Student: The target is a lipocalin-like domain-containing protein from unidentified eubacterium SCB49: MKNVIILLMMSLLFIGCNGDDDATTPTEDTEVSLLGTWRFIEFRTSNDTGSNSGSEPTWDEIESENTISFFPNNTITSNSRSLCAVVTYMGSEPTSGVYNLVDFTYTSNDCANPDHKYPFTQTDSILVIRYPHNGIAECKFKKIADLEE

The starting design is an 85-residue minibinder: SLEEMKKELKEFEEKIKKALELAKKHGLKILVNQLKLSLFHLENIADWIKDGWGKEEYIEKEFEDAKEDFYKVVKRIIEKIEEQQ

Predicted starting complex, target first:
Amino acid sequence: MKNVIILLMMSLLFIGCNGDDDATTPTEDTEVSLLGTWRFIEFRTSNDTGSNSGSEPTWDEIESENTISFFPNNTITSNSRSLCAVVTYMGSEPTSGVYNLVDFTYTSNDCANPDHKYPFTQTDSILVIRYPHNGIAECKFKKIADLEE
Amino acid sequence: SLEEMKKELKEFEEKIKKALELAKKHGLKILVNQLKLSLFHLENIADWIKDGWGKEEYIEKEFEDAKEDFYKVVKRIIEKIEEQQ
């Protein structure tokens, strides 16, 4: 009980934690919830050529209705095949899977390899998913809605 | 069959490349990016066939979806070109 109150006070800014415009303020990347709906906006791909330049592929903008949604019960869903591959088409049916915040991955029985773990990374309102590829295959999603109450 | 699909994939790749050149000629940058993604996905499908990933039914469905999407993209290219006129 009291530990919860102390934690809340320490997570609120004003008190003597002090580093006043730092740790007491949620950073911009911690204010956006993972839970909700994300829309596919950009992709990038490259082939593994043994590159030693360190350069990364650039993001290519696309227009897509494909979304991915995260729910509190560890369920991740999509109105499309975007859980499984870098695609703009929706396919015939929605897909679903299970995500894990220990290693920030999801799996889906609707994908070709149900045991494959897809890494995802959230930074603010941007979500990036990495797909299986010899090289880089990634989709960037933008937050478009919180979970409804 | 997978053999019929391999042949069709090669032919389809050439169609996507032609549409890509048309979209580039007319400055349709978003559609160019979509066609680049279509080529990438087609390469993935070809790799699945080569490596034996997934069931034939799954691969066939993905390829049919990719073809359907391509024809929608071609229609949008034509519509955008007509809007420029």

How does it sit?

Tutor: The structures and outcomes here are all computed, and none has been checked by experiment. On binder helix 2, Leu37 and Phe40 cover a largely hydrophobic patch including target Phe43, Val86 and Val87. Binder His41, with Glu62, Asp65 and Asp69 from helix 3, surrounds target Tyr89.

Student: What about glutamate in place of Asp47, which has no stable target contact, and phenylalanine in place of loop residue Trp53, which rests on target Asn113?

Tutor: This candidate is predicted to bind better and becomes the baseline. Glu47 hydrogen-bonds to target His133, while Phe53 fits against target Ala112, Asn113, His116 and Pro132. Longer reach and a smaller ring may both help, but this comparison cannot separate them.

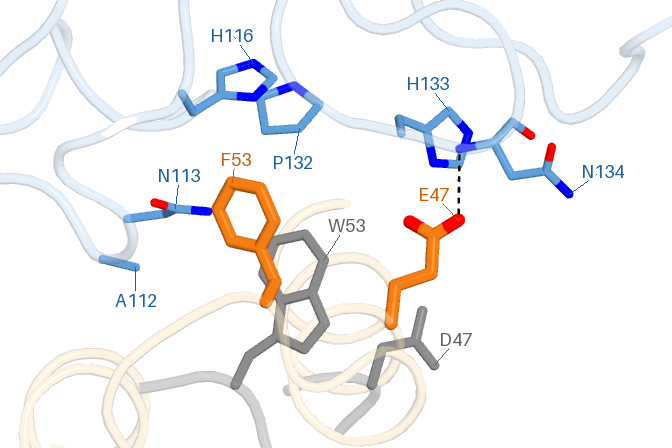
Glutamate in place of Asp47 and phenylalanine in place of Trp53, with old side chains gray, new ones orange, and target residues including Asn113 and His133 blue. Each close-up shows one of several predicted models, with close polar atoms joined by dashes; only those that persist from model to model count as bonds in the text.

Student: And tyrosine in place of Phe12, off the interface in helix 1, with asparagine in place of Asp69, which touches target Tyr89?

Tutor: The pair underperforms in silico. Asn69 keeps that contact, but binder His41 loses its hydrogen bond to target Tyr89, and binder Tyr58 leaves target Arg81, possibly explaining the drop.

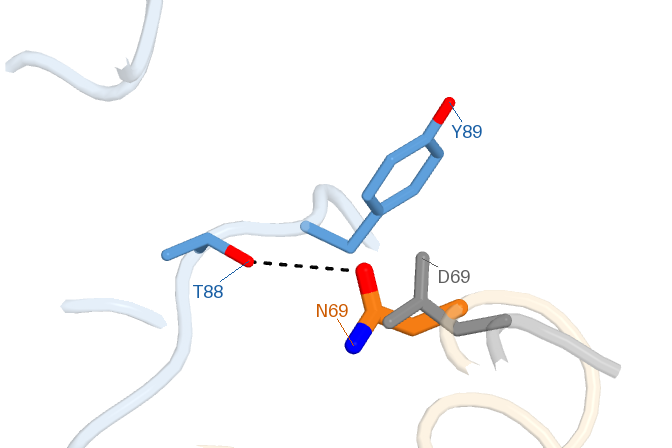
Asparagine in place of Asp69, beside target Thr88 and Tyr89.

Student: Binder Asn44 hydrogen-bonds to the backbone of target Pro132, and binder Lys55 grazes target Ala112. What about arginine in place of Asn44 and leucine in place of Lys55?

Tutor: They come out behind in the prediction. Arg44 keeps the bond and Leu55 makes no lasting contact. Binder Phe40, Glu47 and Trp48 all lose interactions, so bulky arginine may unsettle helix 2.

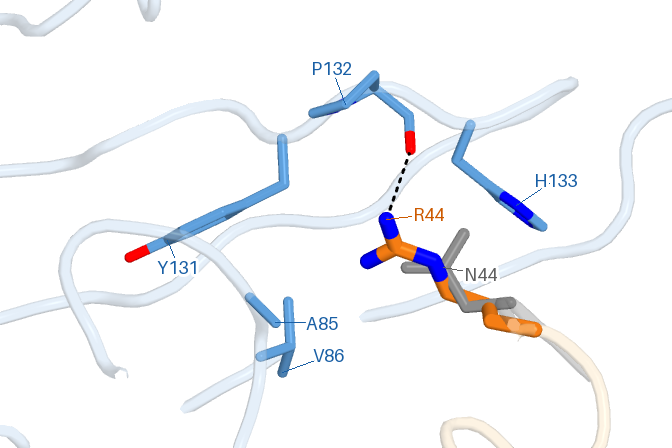
Arginine in place of Asn44, near target Pro132 and His133.

Student: What about tryptophan in place of Glu62, which salt-bridges target Arg81 and hydrogen-bonds to target Tyr89?

Tutor: It is predicted to bind worse. The ring lies against target Arg81, Val87 and their neighbours, but that packing apparently cannot replace the charge pairing and hydrogen bonds.

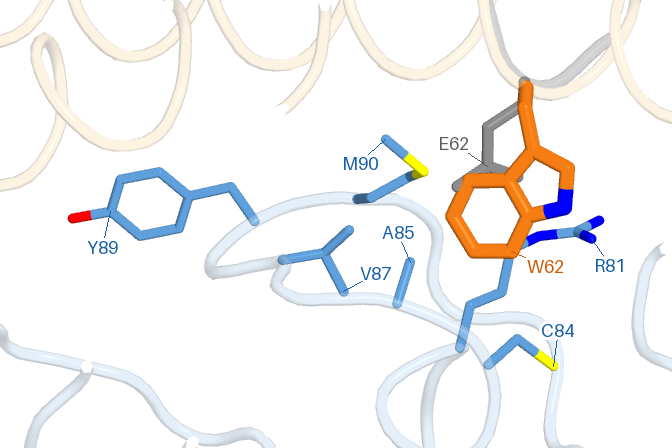
Tryptophan in place of Glu62, near target Arg81, Val87 and Tyr89.

Student: And arginine in place of Glu47, the partner of target His133, with glutamate in place of Asp69, against target Tyr89?

Tutor: In silico, this candidate underperforms. Glu69 adds a hydrogen bond to target Thr88, but Arg47 only brushes His133, and binder Asn44 loses its bond. Those losses may outweigh the gain.

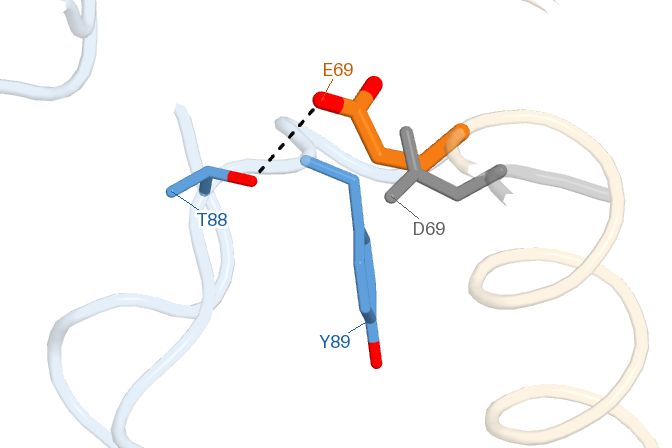
Glutamate in place of Asp69, beside target Thr88 and Tyr89.

Student: What about glutamine in place of Tyr58, which hydrogen-bonds from helix 3 to target Arg81 and lies against target Cys111 and Ala112?

Tutor: It comes out ahead in the prediction and is the new baseline. Gln58 touches only Ala112, but binder Lys55 gains a backbone-to-backbone hydrogen bond with that alanine. Removing the ring may let the loops settle together.

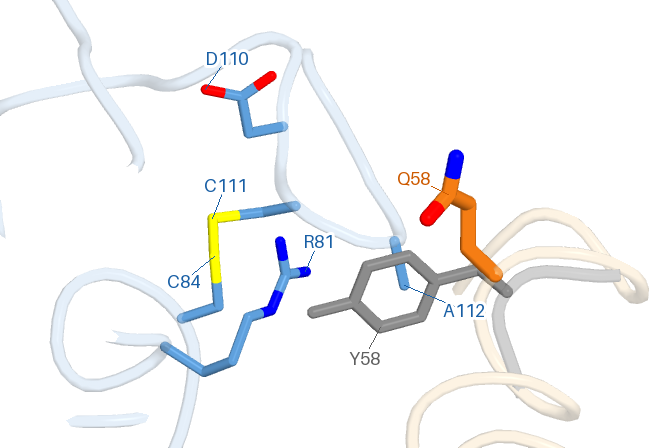
Glutamine in place of Tyr58, near target Arg81, Cys111 and Ala112.

Student: And asparagine in place of Asp69, against target Tyr89, with isoleucine in place of Val73, which lacks a target partner?

Tutor: Predicted binding is far worse. Asn69 still meets Tyr89 and Ile73 gains nothing, while binder Gln34, His41 and Glu62 lose hydrogen bonds to target Thr88 and Tyr89. Both Asn69 candidates disturb this network, suggesting the aspartate matters, though neither isolates it.

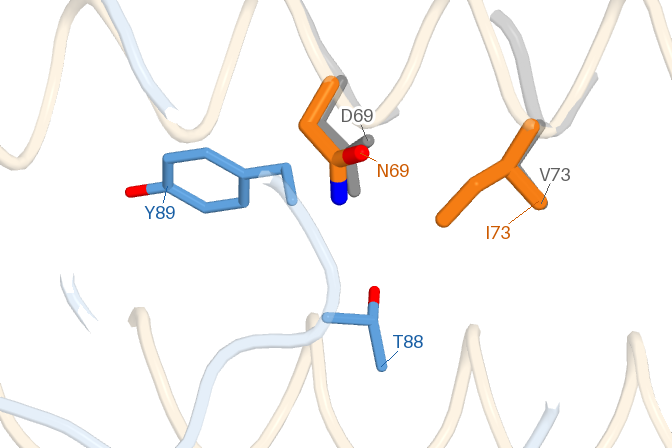
Asparagine in place of Asp69 and isoleucine in place of Val73, with target Thr88 and Tyr89.

Student: What about tyrosine in place of the noncontacting Phe12, with asparagine in place of Asp65, which touches target Tyr89?

Tutor: The prediction is about level, so the baseline stays. Asn65 retains the contact, suggesting that it needs no charge.

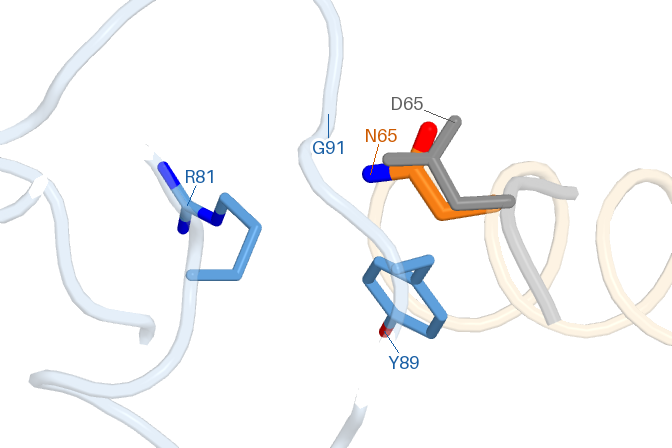
Asparagine in place of Asp65, near target Arg81, Tyr89 and Gly91.

Student: And alanine in place of Ser38, a helix 2 residue without a persistent target contact?

Tutor: That underperforms in silico. Ala38 makes no contact either, but binder Gln34 switches its hydrogen bond from target Thr88 to the backbone of target Glu63, so the effect may be indirect.

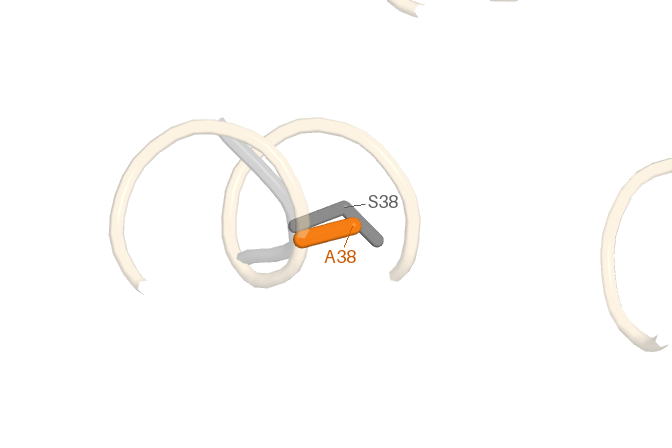
Alanine in place of Ser38, with no target residue close enough to draw.

Student: What about methionine in place of Glu13, off the interface in helix 1?

Tutor: Predicted binding is essentially unchanged, probably because Met13 also stays clear of the target.

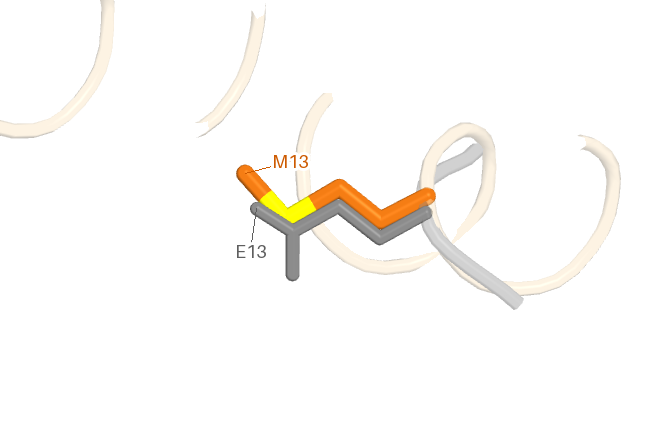
Methionine in place of Glu13, with no target residue nearby.

Student: And tyrosine in place of the noncontacting Phe12, with arginine in place of Lys55, whose backbone bonds to target Ala112?

Tutor: They roughly tie with the baseline in silico and are not kept. Arg55 retains that bond, adds others to the backbone of target Asn109, Cys111 and Ala112, and touches target Pro114, without evident benefit.

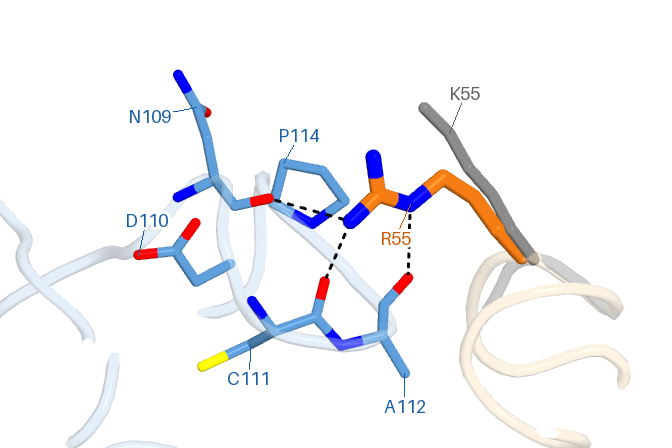
Arginine in place of Lys55, near target Asn109, Ala112 and Pro114.

Student: What about isoleucine in place of Glu11, which lacks target contacts, and glycine in place of Gln58, against target Ala112?

Tutor: This candidate comes out far behind in the prediction. Ile11 gains no partner, Gly58 scarcely reaches Ala112, and binder Phe53 loses its backbone bond to target Asn113. Glycine may loosen helix 3, though Ile11 could contribute.

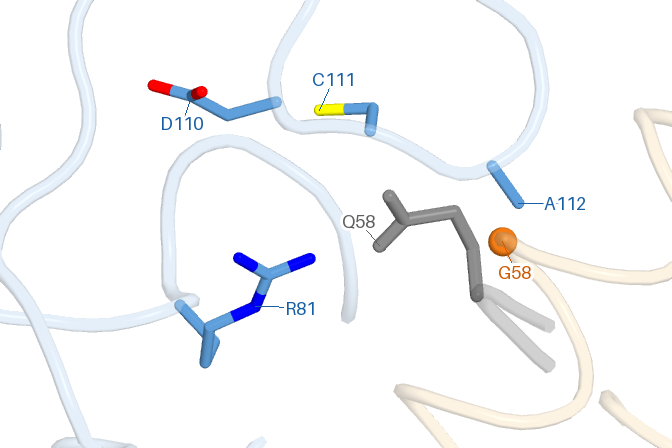
Glycine in place of Gln58, near target Arg81 and Ala112.

Student: And valine in place of Leu37, which nestles among target Phe40, Phe43, Ile62, Val86 and Val87?

Tutor: It is predicted to bind worse. Val37 gains target Thr88 but loses target Phe40 and Ile62, and binder His41 leaves target Tyr89. Valine seems too short to fill the patch.

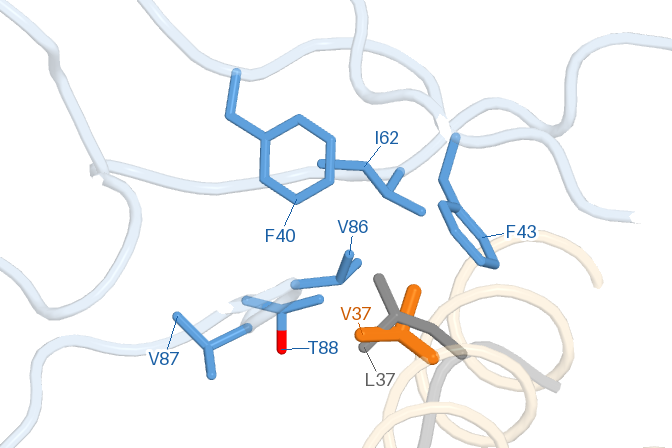
Valine in place of Leu37, among target Phe40, Phe43, Ile62 and Val87.

Student: What about asparagine in place of both Gln58, against target Ala112, and Arg76, which now only skims target Glu63?

Tutor: The pair underperforms badly in silico. Asn58 hydrogen-bonds to the backbone of target Cys111 and Ala112, but Asn76 has no partner, and binder Ile30, Asn33 and Gln34 lose contacts. That end of the interface may loosen, through either mutation.

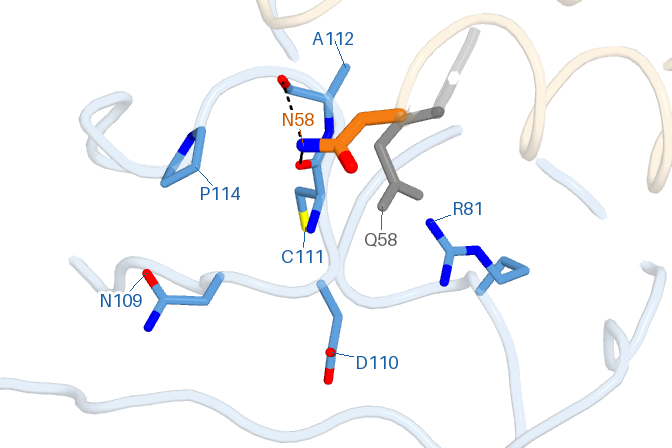
Asparagine in place of Gln58, near target Cys111 and Ala112.

Student: And arginine in place of Lys55 alone, at the backbone bond to target Ala112?

Tutor: The prediction hardly moves. Arginine's extra bonds to the target loop reappear, perhaps offset by the cost of immobilizing a flexible side chain.

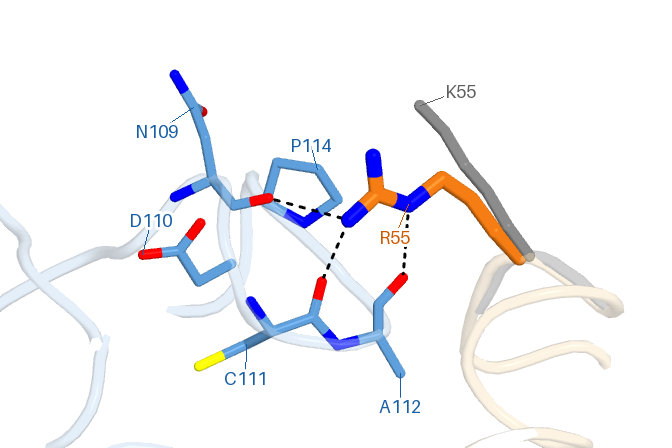
Arginine in place of Lys55, beside target Asn109, Cys111 and Ala112.

Student: What about tyrosine in place of Phe12 alone, away from the interface?

Tutor: It performs much like the baseline in silico. The added hydroxyl finds no target partner, which probably explains why.

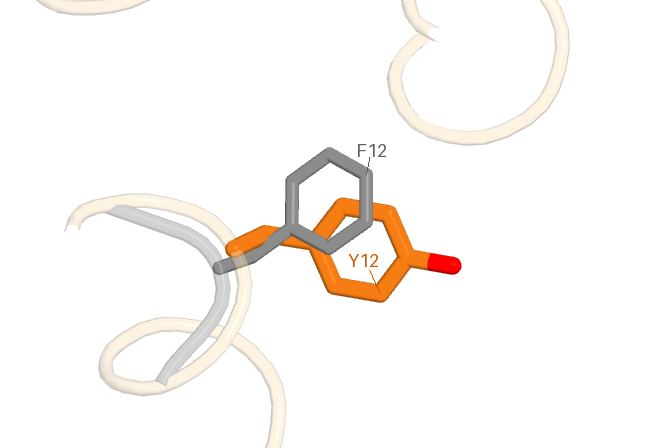
Tyrosine in place of Phe12, with no target residue in range.

Student: And tyrosine in place of that same Phe12, with tryptophan in place of Phe53, which contacts target Asn113, His116 and Pro132?

Tutor: This candidate is predicted to bind far worse. Trp53 keeps those neighbours but loses the backbone bond to Asn113, while binder Asn44, Glu47 and Trp48 lose interactions. Since Tyr12 alone is neutral, the larger ring is the likely cause.

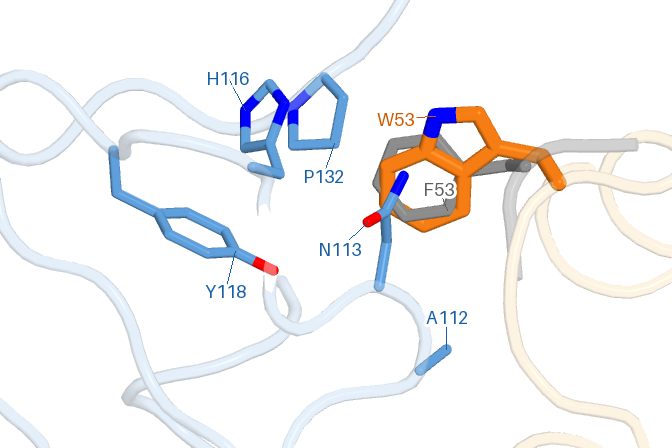
Tryptophan in place of Phe53, near target Asn113, His116 and Pro132.

Student: Which design is best overall?

Tutor: The baseline carrying Glu47, Phe53 and Gln58, predicted to bind far better than the start: SLEEMKKELKEFEEKIKKALELAKKHGLKILVNQLKLSLFHLENIAEWIKDGFGKEEQIEKEFEDAKEDFYKVVKRIIEKIEEQQ

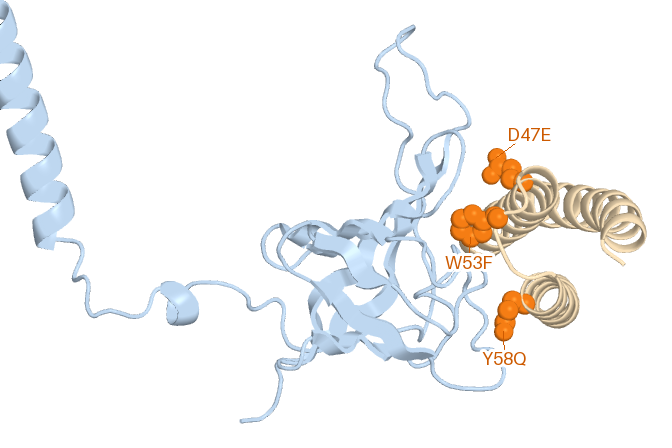
The final complex, with the target pale blue, the binder pale orange, and side chains differing from the start as orange spheres.

Student: So what does this target want?

Tutor: The predictions favor hydrophobic side chains on the central patch, supplied by binder Leu37 and Phe40. Around them, binder Lys36 and Glu62 pair with target Asp60 and Arg81, while binder Gln34, His41, Asn44 and Glu47 hydrogen-bond to target Thr88, Tyr89, Pro132 and His133, respectively. Beside the target's Ala112 loop, the predictions prefer phenylalanine to tryptophan at binder position 53, and glutamine to tyrosine at 58.

They also favor keeping binder Ser38 and probably Asp69, and argue against shortening Leu37 or trading Glu62's charge for bulk. Extra hydrogen bonds alone, as Arg55 shows, need not improve predicted binding.